The binder covers an exposed strand edge, and the helix beside it, on the copper homeostasis protein CutC from Actinomycetes. At the outset, the binder's fourth strand pairs with that edge while its first helix rests on the neighbouring, largely nonpolar surface.

Target sequence, possibly a single domain: MSGPAPSPLALEIAVTGPAGARVARDGGADRVELCSALELGGVTPSQGLVEAVAAVGPPVQVLIRCRPGDFVYDADEIALMVREEHHVVGAGAGGDDVGAHTERGTLDTQALRRLVAAAHEAAATAGRPVQVSL

Starting minibinder, 85 residues: SKKKFKVELPDGTVITASLDEDDDDDPPEVKVIKKAKKILAPIVEKDADLQRAKVYLPDGSVNIIALYRDQDPSPFSARYDEPLN

Folding the sequences together gives this model.
């Protein structure tokens, strides 16, 4: 017995603002990934920027990264990113991208559980599903 | 004169393509995306490891695009631990 056919390929484009999002939409993007300061590896965009990009049309994945540098965050930084998740989802994000590491370079599962839980709580508040990517 | 753009695959392969000025009314940056998708789709169907590309426009600006399936994680999220050079 063969399994089901693979899903069709979809197009995602990295954008940093509404002008780029319009180009991505007109080019046929199925989703955009939004961040600010791409030259630094990307950081969480402002709530106003998320609102502007979400209004363009394609679903928006928002990077949650409170600062450049490593992914070893202290408690205040995790709390900040939890707040950012609530704000970006409330601003219209269809999902977010999160990451956290221990000092040994492994996944920080405690931090990641908090960040994923925040996305799910934000989805419940918004009354719509949210996709969380690691 | 003919304008060209480049598609750089993750394995370092570079494909040069031309913008076709007579095909539709879209701006050049939109045409590049549509053509890049057409170039990438058969490559990704053959080798899913090549799903992300940098697309260099004639003015030197760069778009990052990816092809993915719904069940795949975001093609950009796997890069959280890579520093910029």
């Amino acid at each position: 017995m063969s399994g089901p056919a693979p899903s069709p390929l979809a197009l995602e484009i990295a954008v940093t603002g509404p002008a780029g999002a319009r180009v991505a939409r007109d080019g046929g993007a199925d989703r955009v990934e939004l961040c600010s300061a791409l030259e630094l590896g990307g950081v969480t965009p402002s709530q106003g920027l998320v609102e502007a990009v979400a209004a363009v049309g394609p679903p928006v994945q928002v990077l949650i990264r409170c600062r450049p540098g490593d992914f070893v965050y202290d408690a205040d930084e995790i709390a900040l990113m939890v707040r950012e998740e609530h704000h970006v989802v409330g601003a219209g994000a269809g999902g977010d991208d999160v990451g956290a590491h221990t000092e040994r370079g492994t996944l920080d599962t405690q931090a990641l559980r908090r960040l994923v839980a925040a996305a799910h709580e934000a989805a419940a508040t918004a009354g719509r599903p949210v996709q969380v990517s690691l | 004169s003919k304008k060209k753009f480049k598609v750089e695959l993750p394995d370092g392969t570079v494909i040069t393509a031309s913008l076709d000025e007579d095909d539709d009314d879209d701006p050049p940056e939109v045409k590049v995306i549509k053509k890049a998708k057409k170039i990438l789709a058969p490559i990704v169907e053959k080798d899913a490891d090549l799903q992300r590309a940098k697309v260099y426009l004639p003015d030197g600006s760069v778009n990052i695009i990816a092809l993915y399936r719904d069940q795949d994680p975001s093609p950009f999220s796997a890069r959280y631990d890579e520093p910029l050079n």

All structures and outcomes here are computed predictions, and none has been checked by experiment. Each candidate derives from the parent, the best design so far. Mutations always refer to the binder, and target residues are labelled as such.

## Candidate 1

Two helix charges are reversed by p.Glu29Arg and p.Glu45Arg, where the glutamates touch target Val23 and Leu9, respectively. With these mutations, the modelled complex seems far more loosely bound. Arg29 only grazes the target, Arg45 loses contact, and the binder shifts. New salt bridges from binder Arg52 to target Glu12 and Glu33 apparently cannot compensate.

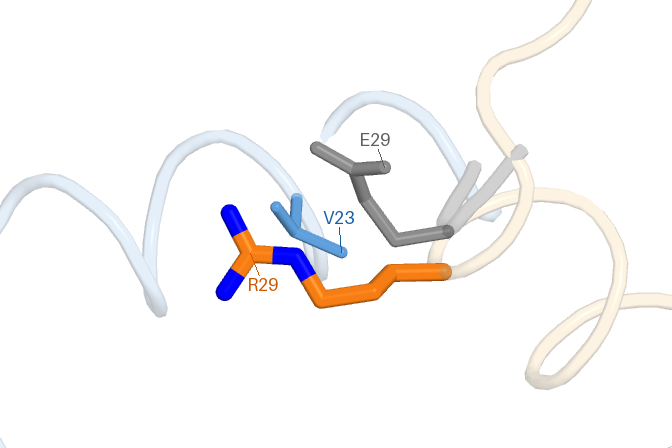
Close-up of p.Glu29Arg by target Val23, with the old side chain gray, the new one orange and the target blue. Only one of the repeated predictions is pictured each time, with dashes for its possible hydrogen bonds; the description keeps to bonds found in a majority of the models.

## Candidate 2

Next come p.Lys34Glu, p.Ile65Val and p.Ala66Gly. Lys34 touches target Gly27, Ile65 meets target Leu11, and Ala66 pairs with the backbone of target Glu12. The binder is predicted to underperform the parent badly. It cannot be placed reliably, so contacts offer no explanation, although glycine may destabilize the pairing strand.

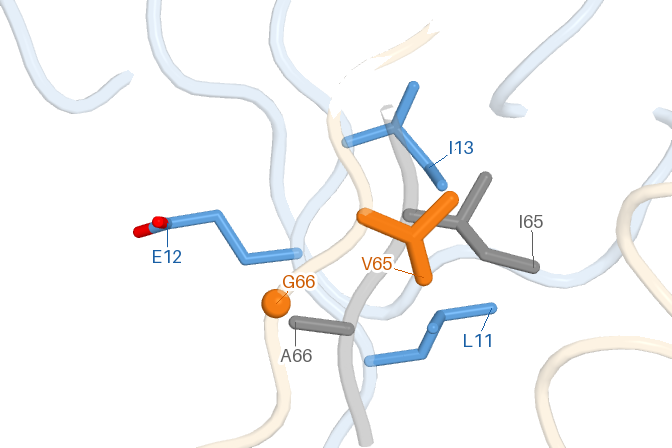
Mutations p.Ile65Val and p.Ala66Gly with target Leu11, Glu12 and Ile13.

## Candidate 3

This variant carries p.Ile33Val, p.Leu67Ala and p.Leu84Val. Ile33 sits against target Ile13, Val23 and Gly27, Leu67 covers target Leu11, and Leu84 has no steady partner. Predicted binding is weaker than the parent's. In a shifted pose, Val33 misses target Val23 and Ala67 hardly reaches the strand, suggesting that the shorter side chains underfill the interface.

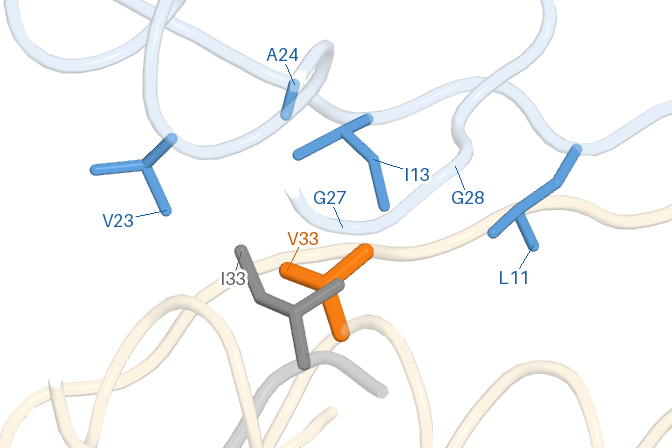
Mutation p.Ile33Val among target Ile13, Val23 and Gly27.

## Candidate 4

Here p.Leu67Ala, over target Leu11, joins p.Ser74Lys and p.Ser77Asp in a loop. Ser74 has no lasting contact, and Ser77 brushes target Ser133 and Leu134. The modelled complex seems more loosely bound. The binder moves, Ala67 meets target Leu9 instead, and neither new charge forms a salt bridge. Lost leucine packing is again a plausible cost.

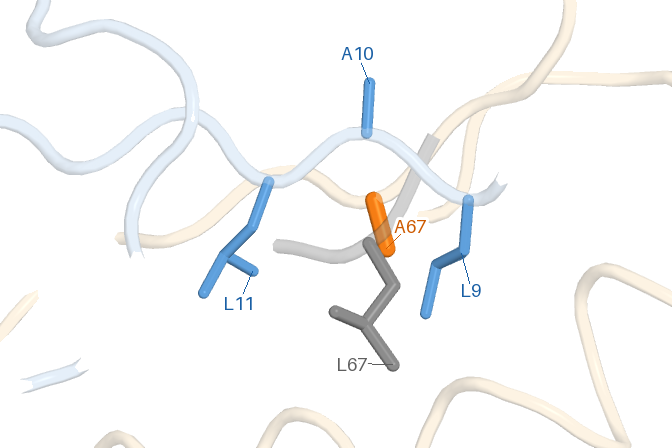
Mutation p.Leu67Ala beside target Leu9, Ala10 and Leu11.

## Candidate 5

The strand receives p.Leu67Glu and p.Tyr68Phe. Leu67 lies on target Leu11, while Tyr68 pairs with target Ala10 and leans on target Glu12 and Arg31. The binder is predicted to fall far short of the parent. Glu67 now pairs with the backbone of target Glu12, close to its like charge, and Phe68 moves onto target Leu9 and Leu11. Binder Ile64 loses its bond to target Ala14, so the strand seems to have slipped register.

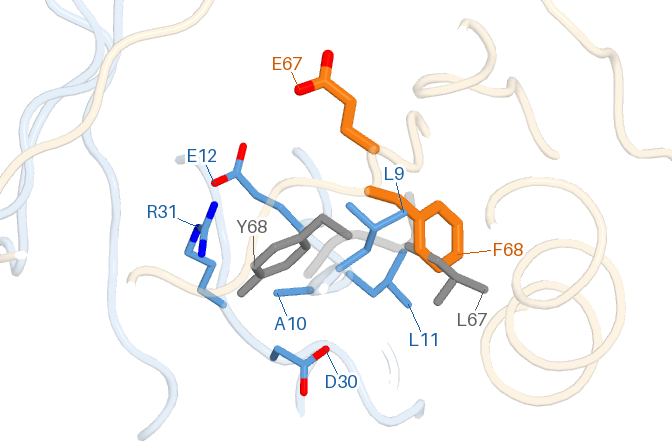
Mutations p.Leu67Glu and p.Tyr68Phe along target Leu9 to Glu12.

## Candidate 6

This candidate combines p.Glu45Ala, p.Leu67Ile and p.Phe76Ile. Glu45 touches target Leu9, Leu67 touches target Leu11, and Phe76 has no stable contact. Computed binding is much weaker than the parent's. The pose changes: Ala45 disengages, Ile67 spans target Leu9 and Leu11, and Ile76 finds target Ser133. These mixed changes do not explain so large a drop.

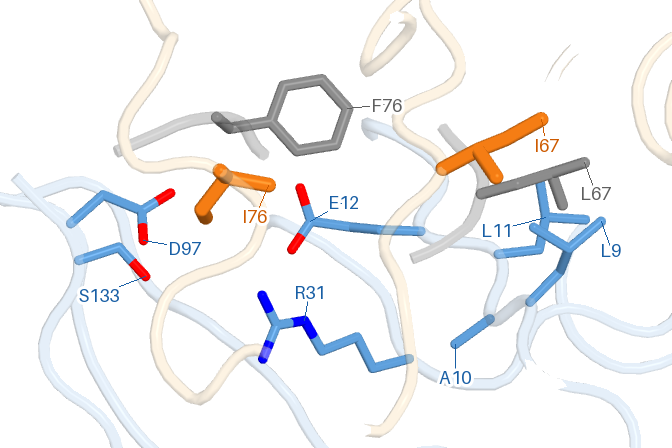
Mutations p.Leu67Ile and p.Phe76Ile with target Leu9, Leu11 and Ser133, the old binder overlaid on the new pose.

## Candidate 7

The mutations are p.Ala66Trp, p.Tyr68Glu and p.Asp81Tyr. Ala66 and Tyr68 pair with target Glu12 and Ala10, respectively, and Asp81 has no regular partner. The complex seems far more loosely bound in the prediction. No dependable pose emerges, so crowding by tryptophan or repulsion from target Glu12 remains conjecture.

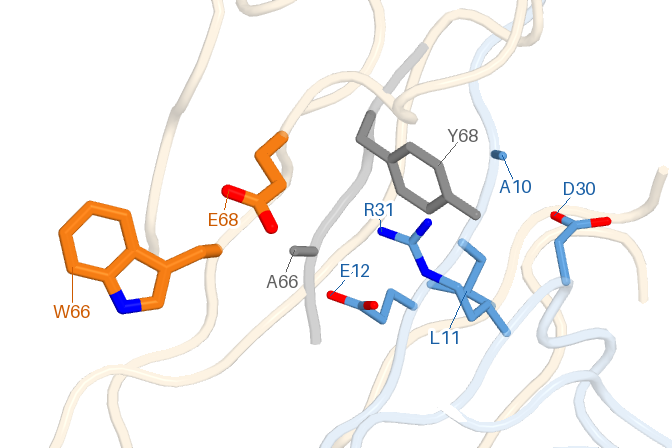
Mutations p.Ala66Trp and p.Tyr68Glu, laid onto the parent's pose, near target Ala10, Glu12 and Arg31.

## Candidate 8

Methionines enter through p.Ile33Met and p.Leu84Met. Ile33 nestles among target Ile13, Val23 and Gly27, whereas Leu84 is unengaged. The binder is expected to underperform the parent. As it shifts, Met33 retains only target Ile13 and Met84 reaches target His120. Together with the valine result, this suggests that isoleucine's particular shape suits position 33.

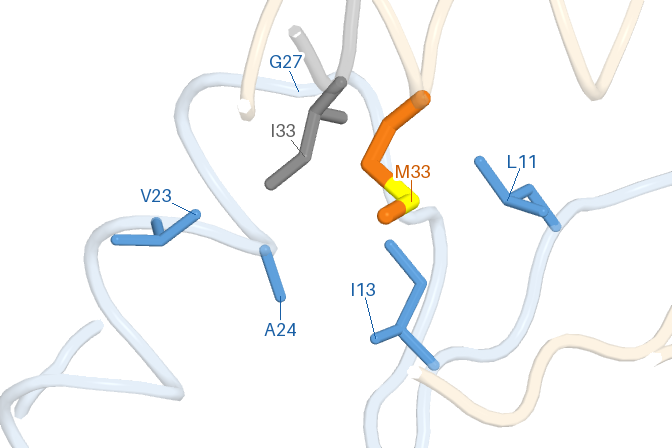
Mutation p.Ile33Met facing target Ile13, Val23 and Gly27.

## Candidate 9

This variant has p.Lys37Arg and p.Phe76Ser. Lys37 lies along target Leu11, and Phe76 makes no consistent contact. Predicted binding is stronger than the parent's, and both mutations carry forward. Arg37 keeps the packing, hydrogen-bonds to the backbone of target Leu9 and Gly28, and forms a salt bridge with target Asp30. Its broad guanidinium group probably helps by serving several acceptors at once. Ser76 stays unengaged, but its contribution cannot be separated.

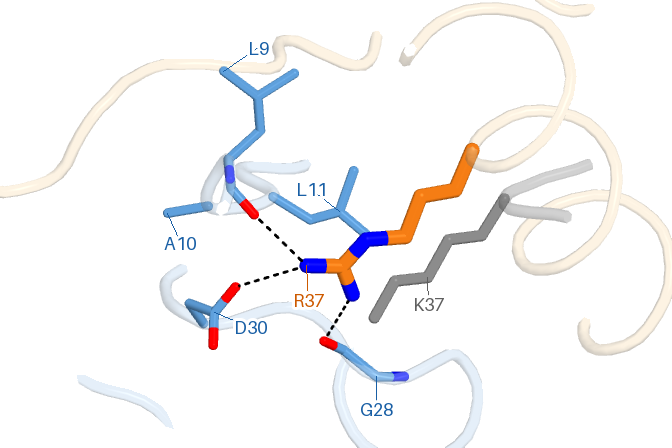
Mutation p.Lys37Arg with target Leu9, Leu11, Gly28 and Asp30.

## Candidate 10

Now come p.Ile64Tyr, p.Gln71Gly and p.Glu82Leu. Ile64 pairs with target Ala14, Gln71 skims target Ser7, and Glu82 has no steady partner. The modelled complex seems more tightly bound, and this becomes the parent. Tyr64 keeps the pairing and reaches target Leu38, Leu82 covers target Gly41 and Phe71, and Gly71 is free.

In the adjusted pose, the binder's loop lies along the target: Arg79 meets target Leu63 and Phe71, while Ser76 and Ser77 hydrogen-bond to target Glu33. Added nonpolar packing may hold the loop there, though no single mutation can take the credit.

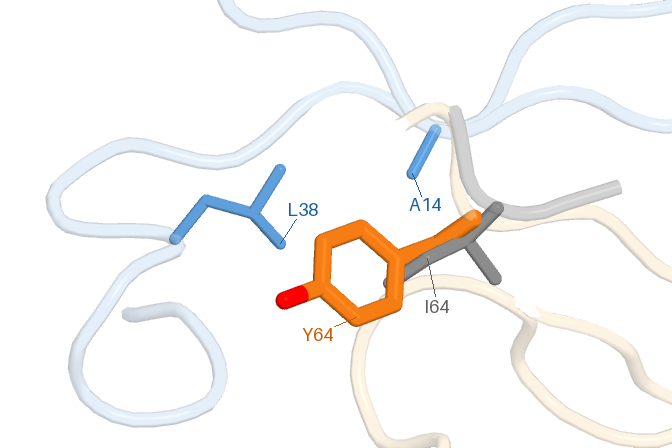
Mutation p.Ile64Tyr beside target Ala14 and Leu38.

## Candidate 11

Two loop positions change through p.Asp47Leu and p.Ser74Pro. Asp47 has no stable contact, and Ser74 hydrogen-bonds to target Arg31. The binder is predicted to underperform the parent by a wide margin. Leu47 finds no partner, Pro74 makes only glancing contact, and binder Arg79 leaves target Leu63. Proline removes the hydroxyl and may distort the loop.

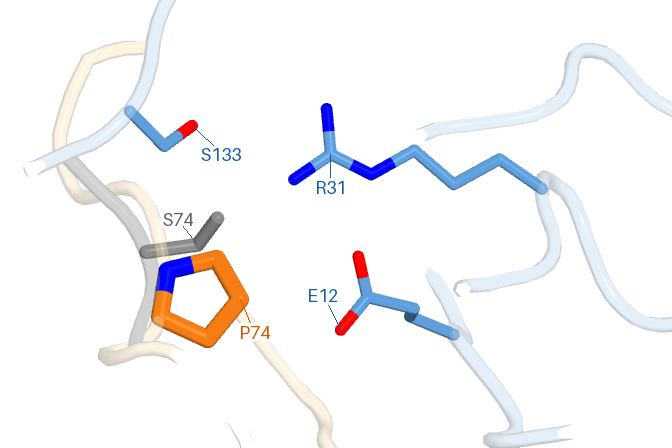
Mutation p.Ser74Pro near target Glu12, Arg31 and Ser133.

## Candidate 12

This variant carries p.Leu67His, p.Tyr68His and p.Ser77Val. Leu67 covers target Leu9 and Leu11, Tyr68 engages target Ala10 and Arg31, and Ser77 hydrogen-bonds to target Glu12, Ala14 and Glu33. Computed binding is far weaker than the parent's. The histidines preserve most strand contacts, but Val77 keeps only a backbone bond to target Glu33, and binder Arg37 loses its salt bridge. Both lost hydrogen bonds and a more polar strand may contribute.

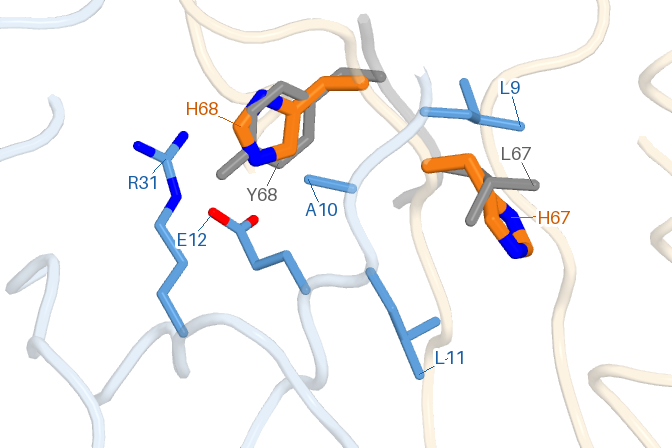
Mutations p.Leu67His and p.Tyr68His against target Leu9, Ala10, Leu11 and Arg31.

## Candidate 13

Here p.Tyr68Met replaces the ring on target Ala10 and Arg31, and p.Arg79Glu replaces the chain across target Leu63 and Phe71. The modelled complex seems more loosely bound. Met68 keeps the backbone pairing but trades target Arg31 for Glu12, and Glu79 detaches. Lost side-chain contacts at either position could account for this.

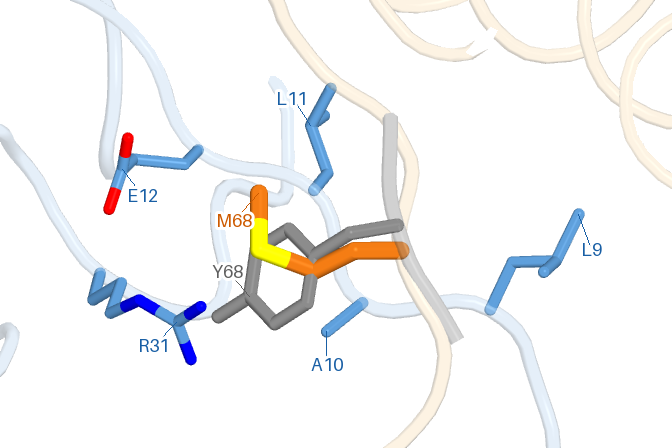
Mutation p.Tyr68Met with target Ala10, Glu12 and Arg31.

## Candidate 14

This pair is p.Glu45Arg and p.Pro83Val. Glu45 rests on target Leu9, and Pro83 brushes target Phe71 and His101. The binder is expected to underperform the parent. Arg45 touches target Pro6 and Leu9, and Val83 sits free. Binder Ile65 loses target Leu11 and Ile13, and binder Arg69 its hydrogen bond to target Ser7, suggesting a less well seated strand.

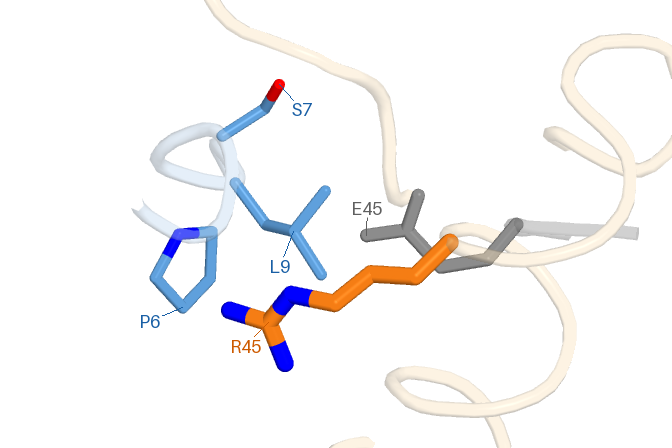
Mutation p.Glu45Arg by target Pro6, Ser7 and Leu9.

## Candidate 15

Lysines arrive through p.Arg37Lys and p.Ser77Lys. Arg37 bonds to target Leu9, Gly28 and Asp30, and Ser77 to target Glu12, Ala14 and Glu33. Predicted binding is weaker than the parent's. Lys37 merely skims target Leu9 and Leu11, and Lys77 disengages. Near these carboxylates, hydrogen-bond geometry seems to matter beyond charge alone.

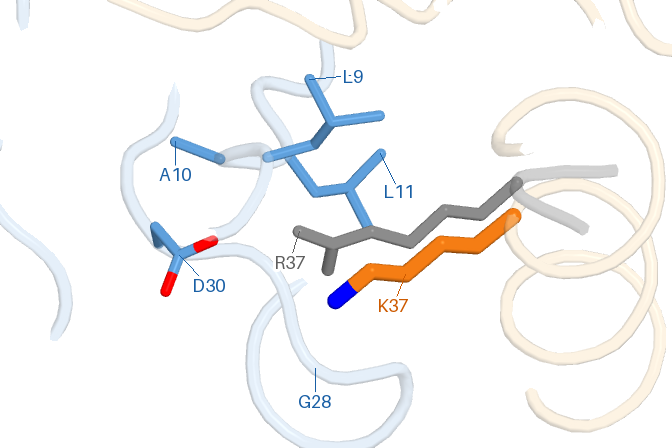
Mutation p.Arg37Lys with target Leu9, Leu11, Gly28 and Asp30.

## Candidate 16

The mutations are p.Glu29Asp, p.Tyr64Gln and p.Ser74Lys, at side chains touching target Val23, Leu38 and Arg31, respectively. The computed complex seems more loosely bound. Asp29 keeps its contact, while Gln64 stays paired with target Ala14 but loses target Leu38. Lys74 forms a salt bridge with target Glu12 but sits near target Arg31. Repulsion and lost packing may outweigh that bridge.

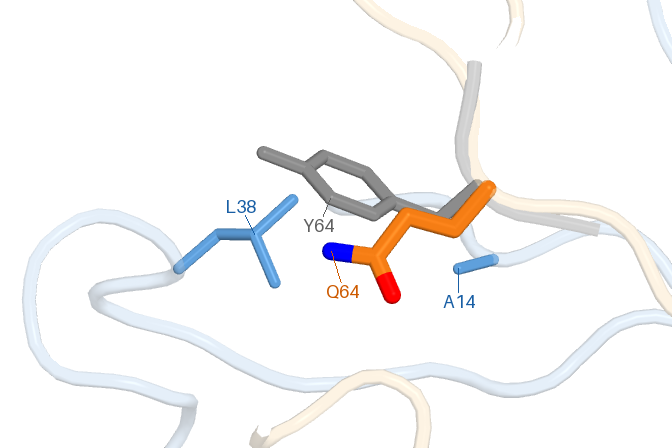
Mutation p.Tyr64Gln beside target Ala14 and Leu38.

## The resulting design

Candidate 10 is the best overall and is predicted to bind far better than the start. It carries p.Lys37Arg, p.Ile64Tyr, p.Gln71Gly, p.Phe76Ser and p.Glu82Leu.

Final sequence: SKKKFKVELPDGTVITASLDEDDDDDPPEVKVIKKARKILAPIVEKDADLQRAKVYLPDGSVNYIALYRDGDPSPSSARYDLPLN

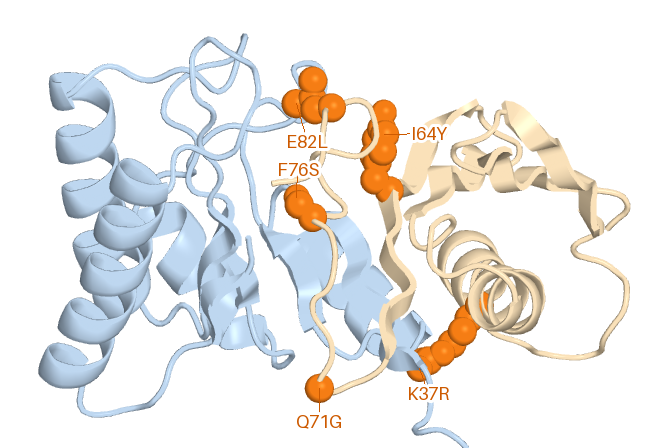
The final complex, with the target pale blue, the binder pale orange and side chains that differ from the start as orange spheres.

Because mutations always came in groups, preferences at single positions are inferences. The predictions favor a binder strand whose positions 64, 66 and 68 pair with target Ala14, Glu12 and Ala10. Nonpolar Ile65 and Leu67 cover target Leu9, Leu11 and Ile13, and tyrosines at 64 and 68 reach target Leu38 and Arg31. On the binder's helix, they favor isoleucine at 33 and arginine at 37, the latter linking target Asp30 and nearby backbone.

In the binder's loop, they favor small hydrogen-bonding serines at 74, 76 and 77 for the charged patch of target Glu12, Arg31 and Glu33, with Arg79 and Leu82 packing around target Phe71. They disfavor designs that shrink or charge the strand's nonpolar residues, replace binder Glu45, or put proline, valine or lysine in place of the contacting serines.